Student: The target is a PH domain-containing protein from the Terrabacteria group, possibly just one domain of it: MKNVTKDERENWIINIENTASTISSQLGSAVVDGVFQRYGAHSVENLNPSDLPDVFSELYAIEADLR
The starting nanobody, numbered sequentially along its chain, is: QVQLQESGGGLVQAGGSLRLSCAASGSISSFLNVGWYRQAPGKEREFVAGIDVFRNTDYADSVKGRFTISRDNAKNTVYLQMNSLKPEDTAVYYCAVAKIYHWPDEFGDLSLMDYWGQGTQVTVSS

Computed backbone of the complex, before any changes:
Amino acid sequence: MKNVTKDERENWIINIENTASTISSQLGSAVVDGVFQRYGAHSVENLNPSDLPDVFSELYAIEADLR
Amino acid sequence: QVQLQESGGGLVQAGGSLRLSCAASGSISSFLNVGWYRQAPGKEREFVAGIDVFRNTDYADSVKGRFTISRDNAKNTVYLQMNSLKPEDTAVYYCAVAKIYHWPDEFGDLSLMDYWGQGTQVTVSS
Repeated sequence: MKNVTKDERENWIINIENTASTISSQLGSAVVDGVFQRYGAHSVENLNPSDLPDVFSELYAIEADLR
Repeated sequence: QVQLQESGGGLVQAGGSLRLSCAASGSISSFLNVGWYRQAPGKEREFVAGIDVFRNTDYADSVKGRFTISRDNAKNTVYLQMNSLKPEDTAVYYCAVAKIYHWPDEFGDLSLMDYWGQGTQVTVSS
């Protein structure tokens, strides 16, 4: 299992929050909440650090479609 | 901590080609966004090309169609293929990375970049 350092975790959270904010403003928060819930989380802070890159990749794909 | 090393610079006649490489070491989470920049004598450093981890790209208007940015994630290396070189392309070329993800069309804001290489000289003679 790949470990994420504390500094890496903070950067991933920022990446996720920025992407999630854009998605929520255009499509509503339910889309972002749905992604988090599939990873067993209610918020970005509840995500397992090992899942952060995958969560970002999912949100990135949604935002990429909006651009 | 990230360390960047550019290579591939040199002297080339106008119309020629060069390929620059940017090799990264250290924490790889900061390799999500990579930009190439250049600084000619007496001028401000300017954006040339950028690429993200998903291979989205952006280019300065002055290099579109002539320069191609690419990446090899297995080697943690980004390349800048420079074709149809002009004397105006003479500069020190730097690669840079940001700790936070940014879309490549934002890379014109140099303050987004956190780590910079030491640069490689490209000289294009007429």

Tutor: Every structure and outcome here is a computed prediction rather than a laboratory measurement.

Student: The first candidate changes the binder by D52F/Y101E. D52 in CDR2 grazes the target's Y60, while Y101 in CDR3 packs against F56 and Y60 and hydrogen-bonds to N15 through its backbone. What happens?

Tutor: It is predicted to bind far worse than the start, with no reliable pose. Replacing a ring with a charge beside the target's aromatics is plausibly costly, but either change could be responsible.

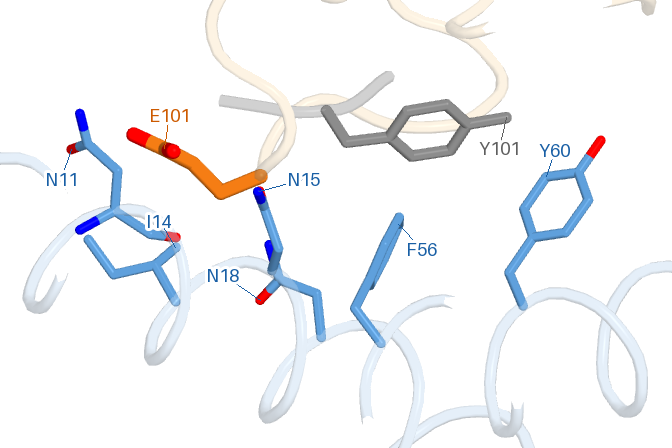
Y101E laid onto the earlier pose near target N15, F56 and Y60, with the old side chain gray, the new one orange and target residues blue. In every panel, a dashed line is a polar contact in that particular model; the discussion ignores those that don't recur across predictions.

Student: What about I100S? This CDR3 isoleucine rests against the target's N11 and I14.

Tutor: That scores below the start. Serine only brushes I14, N15 and N18, and binder S27 loses its hydrogen bond to target E8. Despite new contacts elsewhere, serine is probably too small to replace the packing.

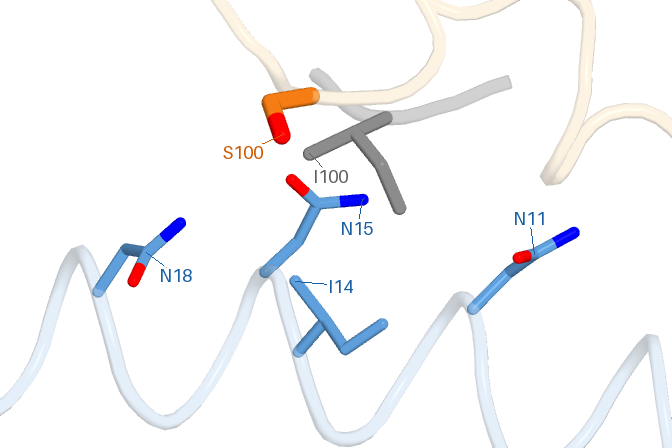
I100S beside target N11, I14, N15 and N18.

Student: Next is I28T/V34M, in CDR1. Neither original residue touches the target steadily.

Tutor: The pair comes out ahead in the prediction and becomes the current lead. T28 hydrogen-bonds to target E8, which isoleucine's side chain cannot do, while M34 makes no steady contact. The bond may help, but the changes share the credit.

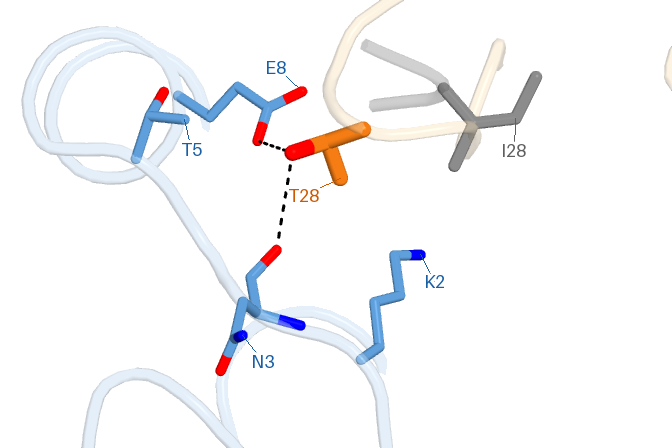
I28T near target T5 and E8, with the old binder laid onto the new pose.

Student: And T28I/W103Y? T28 has that bond to E8, and W103 in CDR3 lies against target Y60, E63, A64 and R67, hydrogen-bonding to E63.

Tutor: This is predicted to bind worse than the current lead. I28 merely grazes target D7, and Y103 keeps only Y60 and R67. Both positions give up hydrogen bonds, so either could contribute.

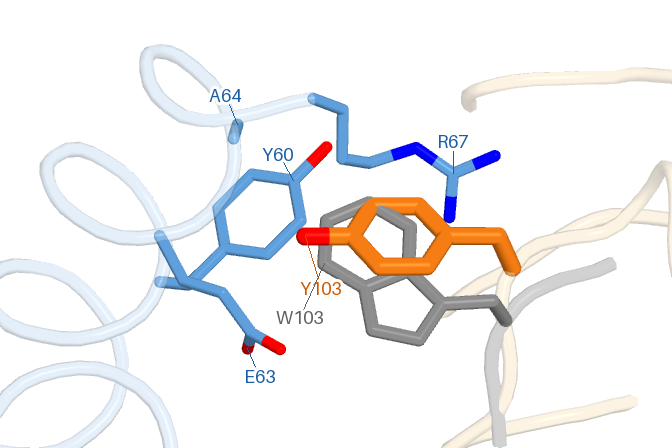
W103Y beside target Y60, E63, A64 and R67.

Student: How does I100V fare, where isoleucine packs against target N11 and I14?

Tutor: It scores level with the current lead, which stays. Valine keeps the same partners, so isoleucine's extra carbon seems dispensable.

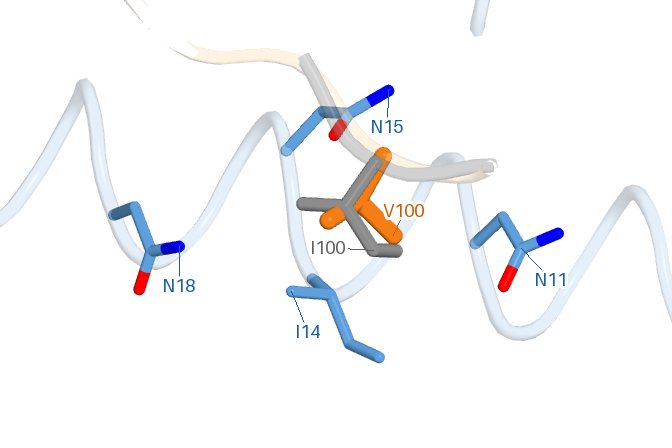
I100V near target N11 and I14.

Student: Then comes T28S/Y101K. T28 bonds to target E8, and Y101 meets N15, F56 and Y60.

Tutor: It falls far behind in the prediction and has no dependable pose. Serine retains a hydroxyl, whereas lysine trades a ring for a charge. I suspect position 101, though neither charged residue there appears alone.

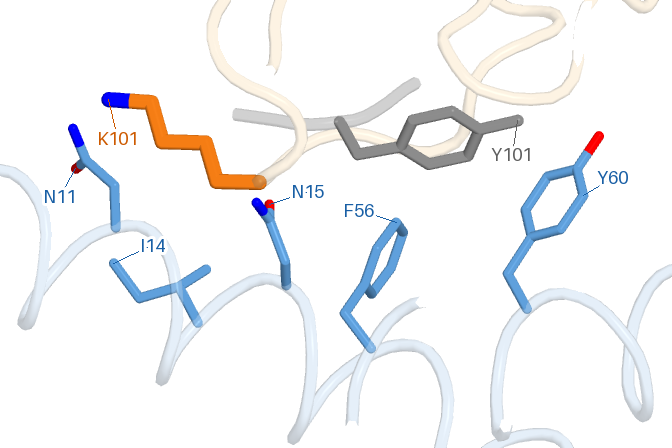
Y101K laid onto the earlier pose near target N15, F56 and Y60.

Student: What does I100T do to the packing against target N11 and I14?

Tutor: The candidate is predicted to bind about as well, and the current lead is unchanged. Threonine holds both contacts. Like isoleucine and valine, but unlike serine, it branches at the beta carbon, so shape may matter more than strict hydrophobicity.

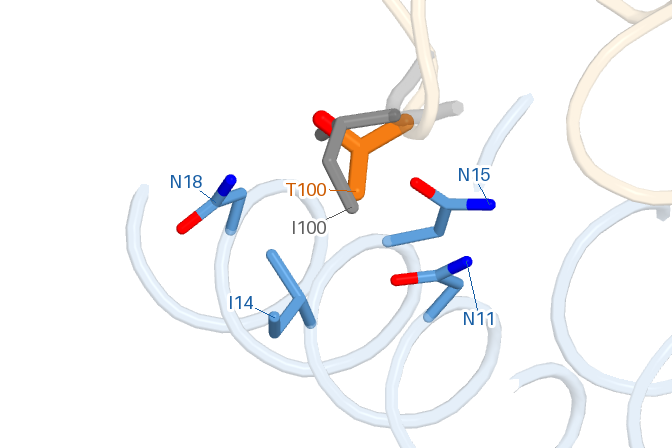
I100T near target N11 and I14.

Student: And S30T, where the CDR1 serine only skims target W12?

Tutor: It comes out even in the prediction and is not kept. T30 has no steady contact, although binder S29 gains a hydrogen bond to target E8. Position 30 appears peripheral.

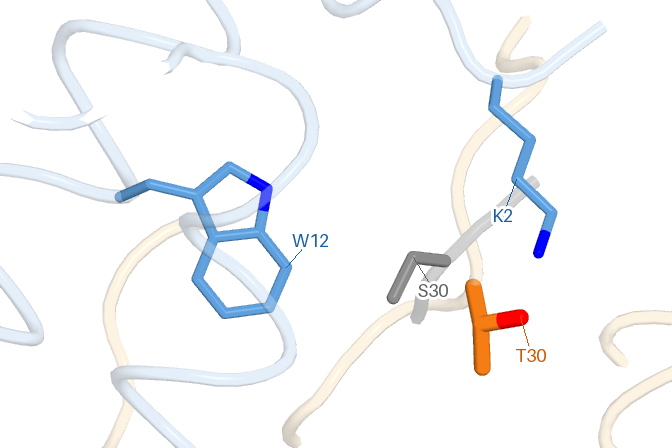
S30T near target K2 and W12.

Student: What about L32Y? That CDR1 leucine sits against target W12.

Tutor: It scores far below the current lead, and no trustworthy pose emerges. Tyrosine may be too bulky or polar for leucine's place, but there are no contacts to confirm that.

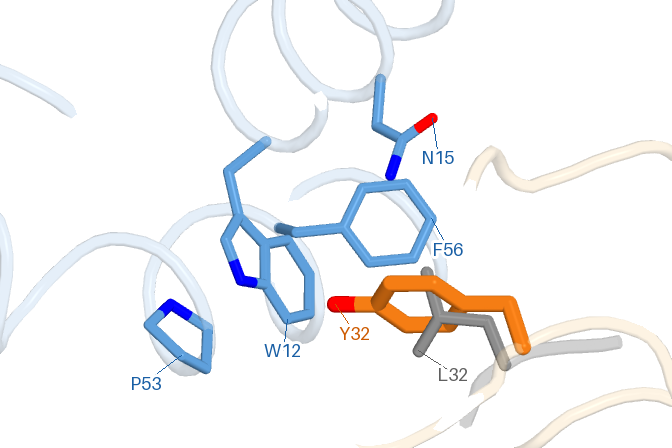
L32Y laid onto the earlier pose near target W12, N15, P53 and F56.

Student: Now W103Y alone. The tryptophan spans target Y60, E63, A64 and R67, with a hydrogen bond to E63.

Tutor: It is predicted to bind far worse. Tyrosine keeps Y60, A64 and R67 and bonds to A64's backbone, but loses E63. Tryptophan's broader ring system probably fits this helix end better. The contacts don't explain why the drop is larger than with T28I/W103Y.

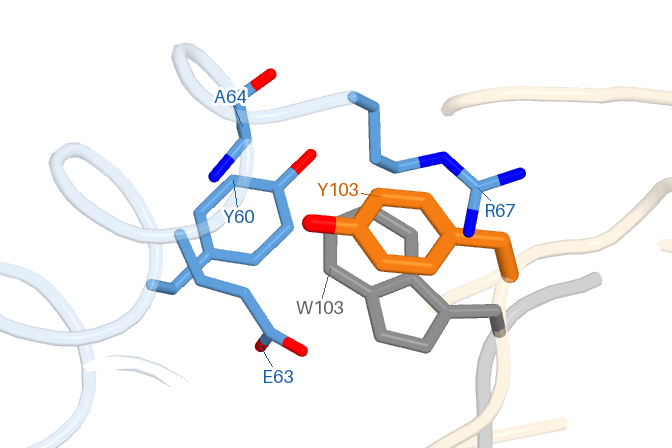
W103Y beside target Y60, E63, A64 and R67.

Student: How about Y101F? The tyrosine packs against target F56 and Y60, its backbone bonded to N15.

Tutor: This scores above the current lead and replaces it. Phenylalanine preserves all those contacts, so they don't explain the gain. Perhaps removing the hydroxyl avoids burying a polar group among aromatic rings.

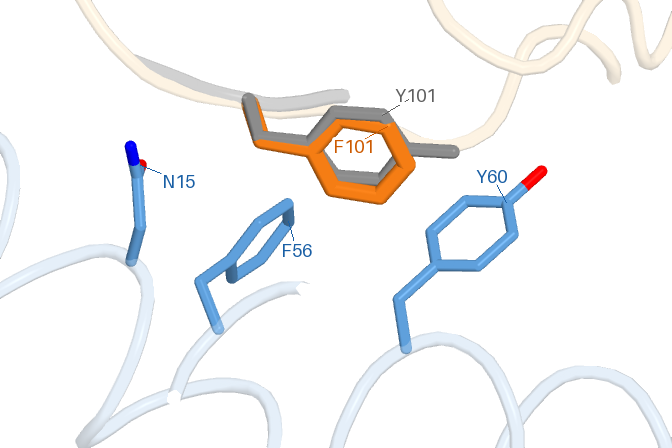
Y101F beside target N15, F56 and Y60.

Student: And D105G, where the CDR3 aspartate forms a salt bridge with target R67?

Tutor: It comes out behind in the prediction. Glycine makes no steady contact. Losing the charge pair is the likely cost, and a more flexible loop may add to it.

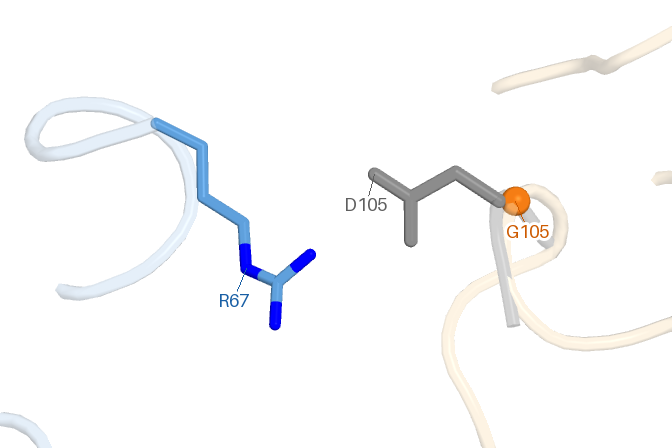
D105G near target R67.

Student: Next is F54P/I100Y. F54 in CDR2 lies against target S57 and Y60, and I100 against N11 and I14.

Tutor: Together they score far below the current lead. P54 keeps only Y60, while Y100 retains its partners. Proline removes a ring's broad surface and constrains the backbone, and tyrosine adds bulk, but their effects cannot be separated.

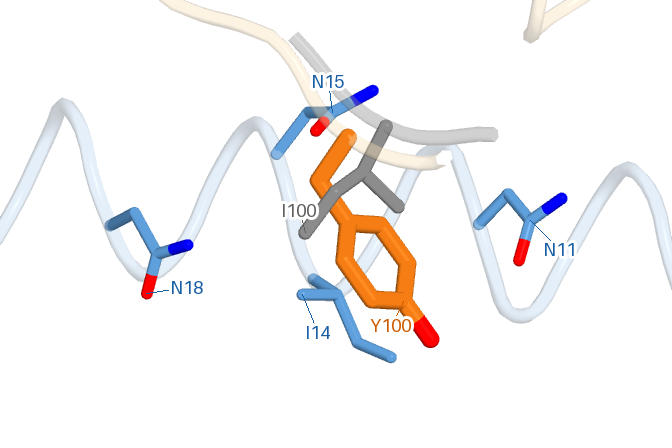
I100Y near target N11 and I14.

Student: What about D52F by itself? In the current lead, D52 both packs against and hydrogen-bonds to target Y60.

Tutor: It is predicted to bind far worse. F52 still touches Y60 but cannot form that bond, and binder I100 loses target N11. A small polar residue seems to suit this spot. D52F could therefore account for much of the first candidate's drop.

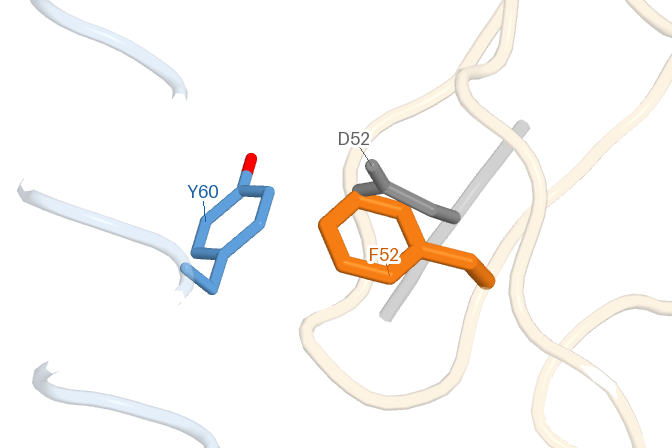
D52F beside target Y60.

Student: And I100L/W103Y? I100 meets target N11 and I14, while W103 covers Y60, E63, A64 and R67.

Tutor: The prediction puts it far behind. L100, lacking the beta branch, only brushes I14, N15 and N18, and binder D52 loses Y60. Y103 keeps tryptophan's partners this time, even the E63 bond, so that bond alone doesn't ensure a good score. W103Y is already costly by itself, leaving leucine's share uncertain.

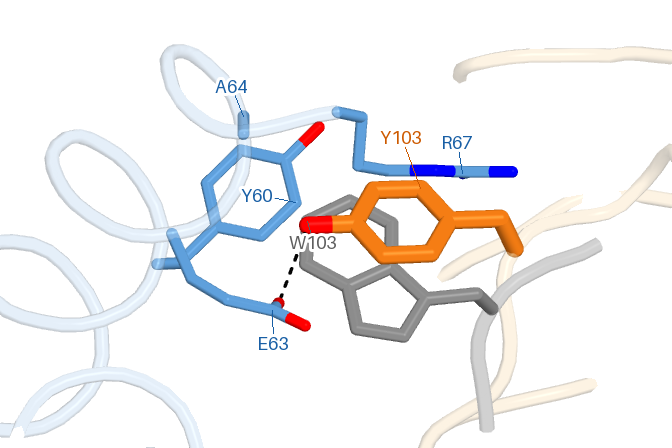
W103Y, from the I100L/W103Y candidate, beside target Y60, E63, A64 and R67.

Student: What happens with S29D? This CDR1 serine rests against target E8.

Tutor: It is predicted to bind better and becomes the current lead. D29 still packs against E8, although the nearby negative charges should repel, so the local contact doesn't explain the gain. Elsewhere, binder L32 and F54 pick up target F56 and binder K99 gains a backbone hydrogen bond to N15, while S27 loses its bond to E8. The nanobody may sit slightly differently.

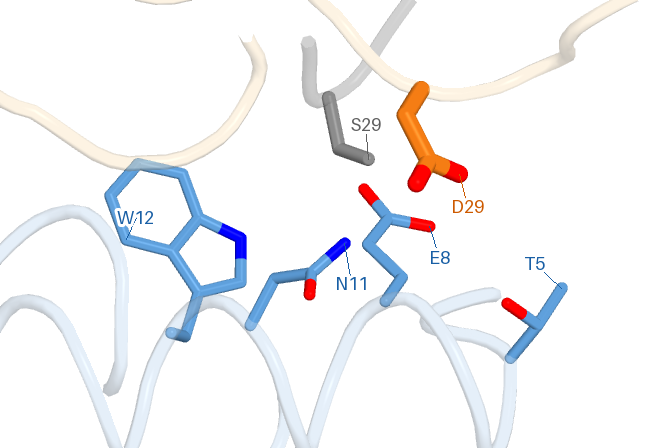
S29D near target T5, E8, N11 and W12.

Student: Which design is best overall?

Tutor: The one carrying I28T/S29D/V34M/Y101F. It is predicted to bind far better than the start, with a confidently modelled interface. Its sequence is: QVQLQESGGGLVQAGGSLRLSCAASGSTDSFLNMGWYRQAPGKEREFVAGIDVFRNTDYADSVKGRFTISRDNAKNTVYLQMNSLKPEDTAVYYCAVAKIFHWPDEFGDLSLMDYWGQGTQVTVSS

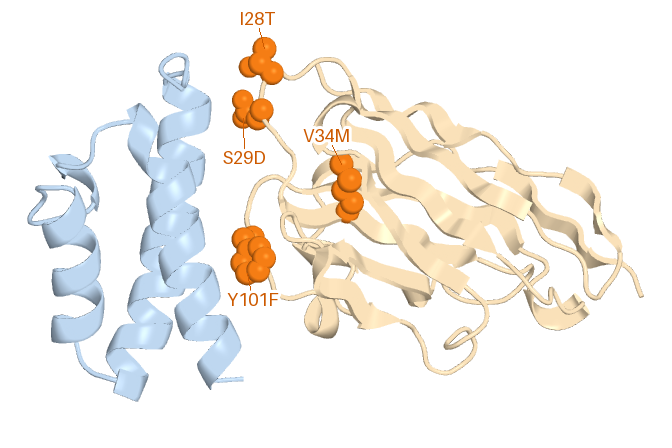
The final complex, with the target pale blue, the binder pale orange and side chains that differ from the start as orange spheres.

Student: So what does this target want from a binder?

Tutor: The predictions favor hydrophobic packing on its helices, supported by a few polar contacts. Against target F56 and Y60, they favor an aromatic at binder position 101, phenylalanine over tyrosine. They also favor tryptophan at 103 across Y60, E63, A64 and R67, leucine at 32 against W12, and a beta-branched residue at 100 against N11 and I14. F54 adds packing around Y60, though it is never changed alone.

For polar contacts, they favor aspartate at 52 for target Y60 and at 105 for R67. D29 near E8 is favored for unclear reasons, and T28 and M34 earn their place only as a pair.

They argue against tyrosine at 32 or 103, phenylalanine at 52, serine at 100 and glycine at 105. Charges at 101, proline at 54 and leucine or tyrosine at 100 also look risky, but that evidence comes only from paired changes.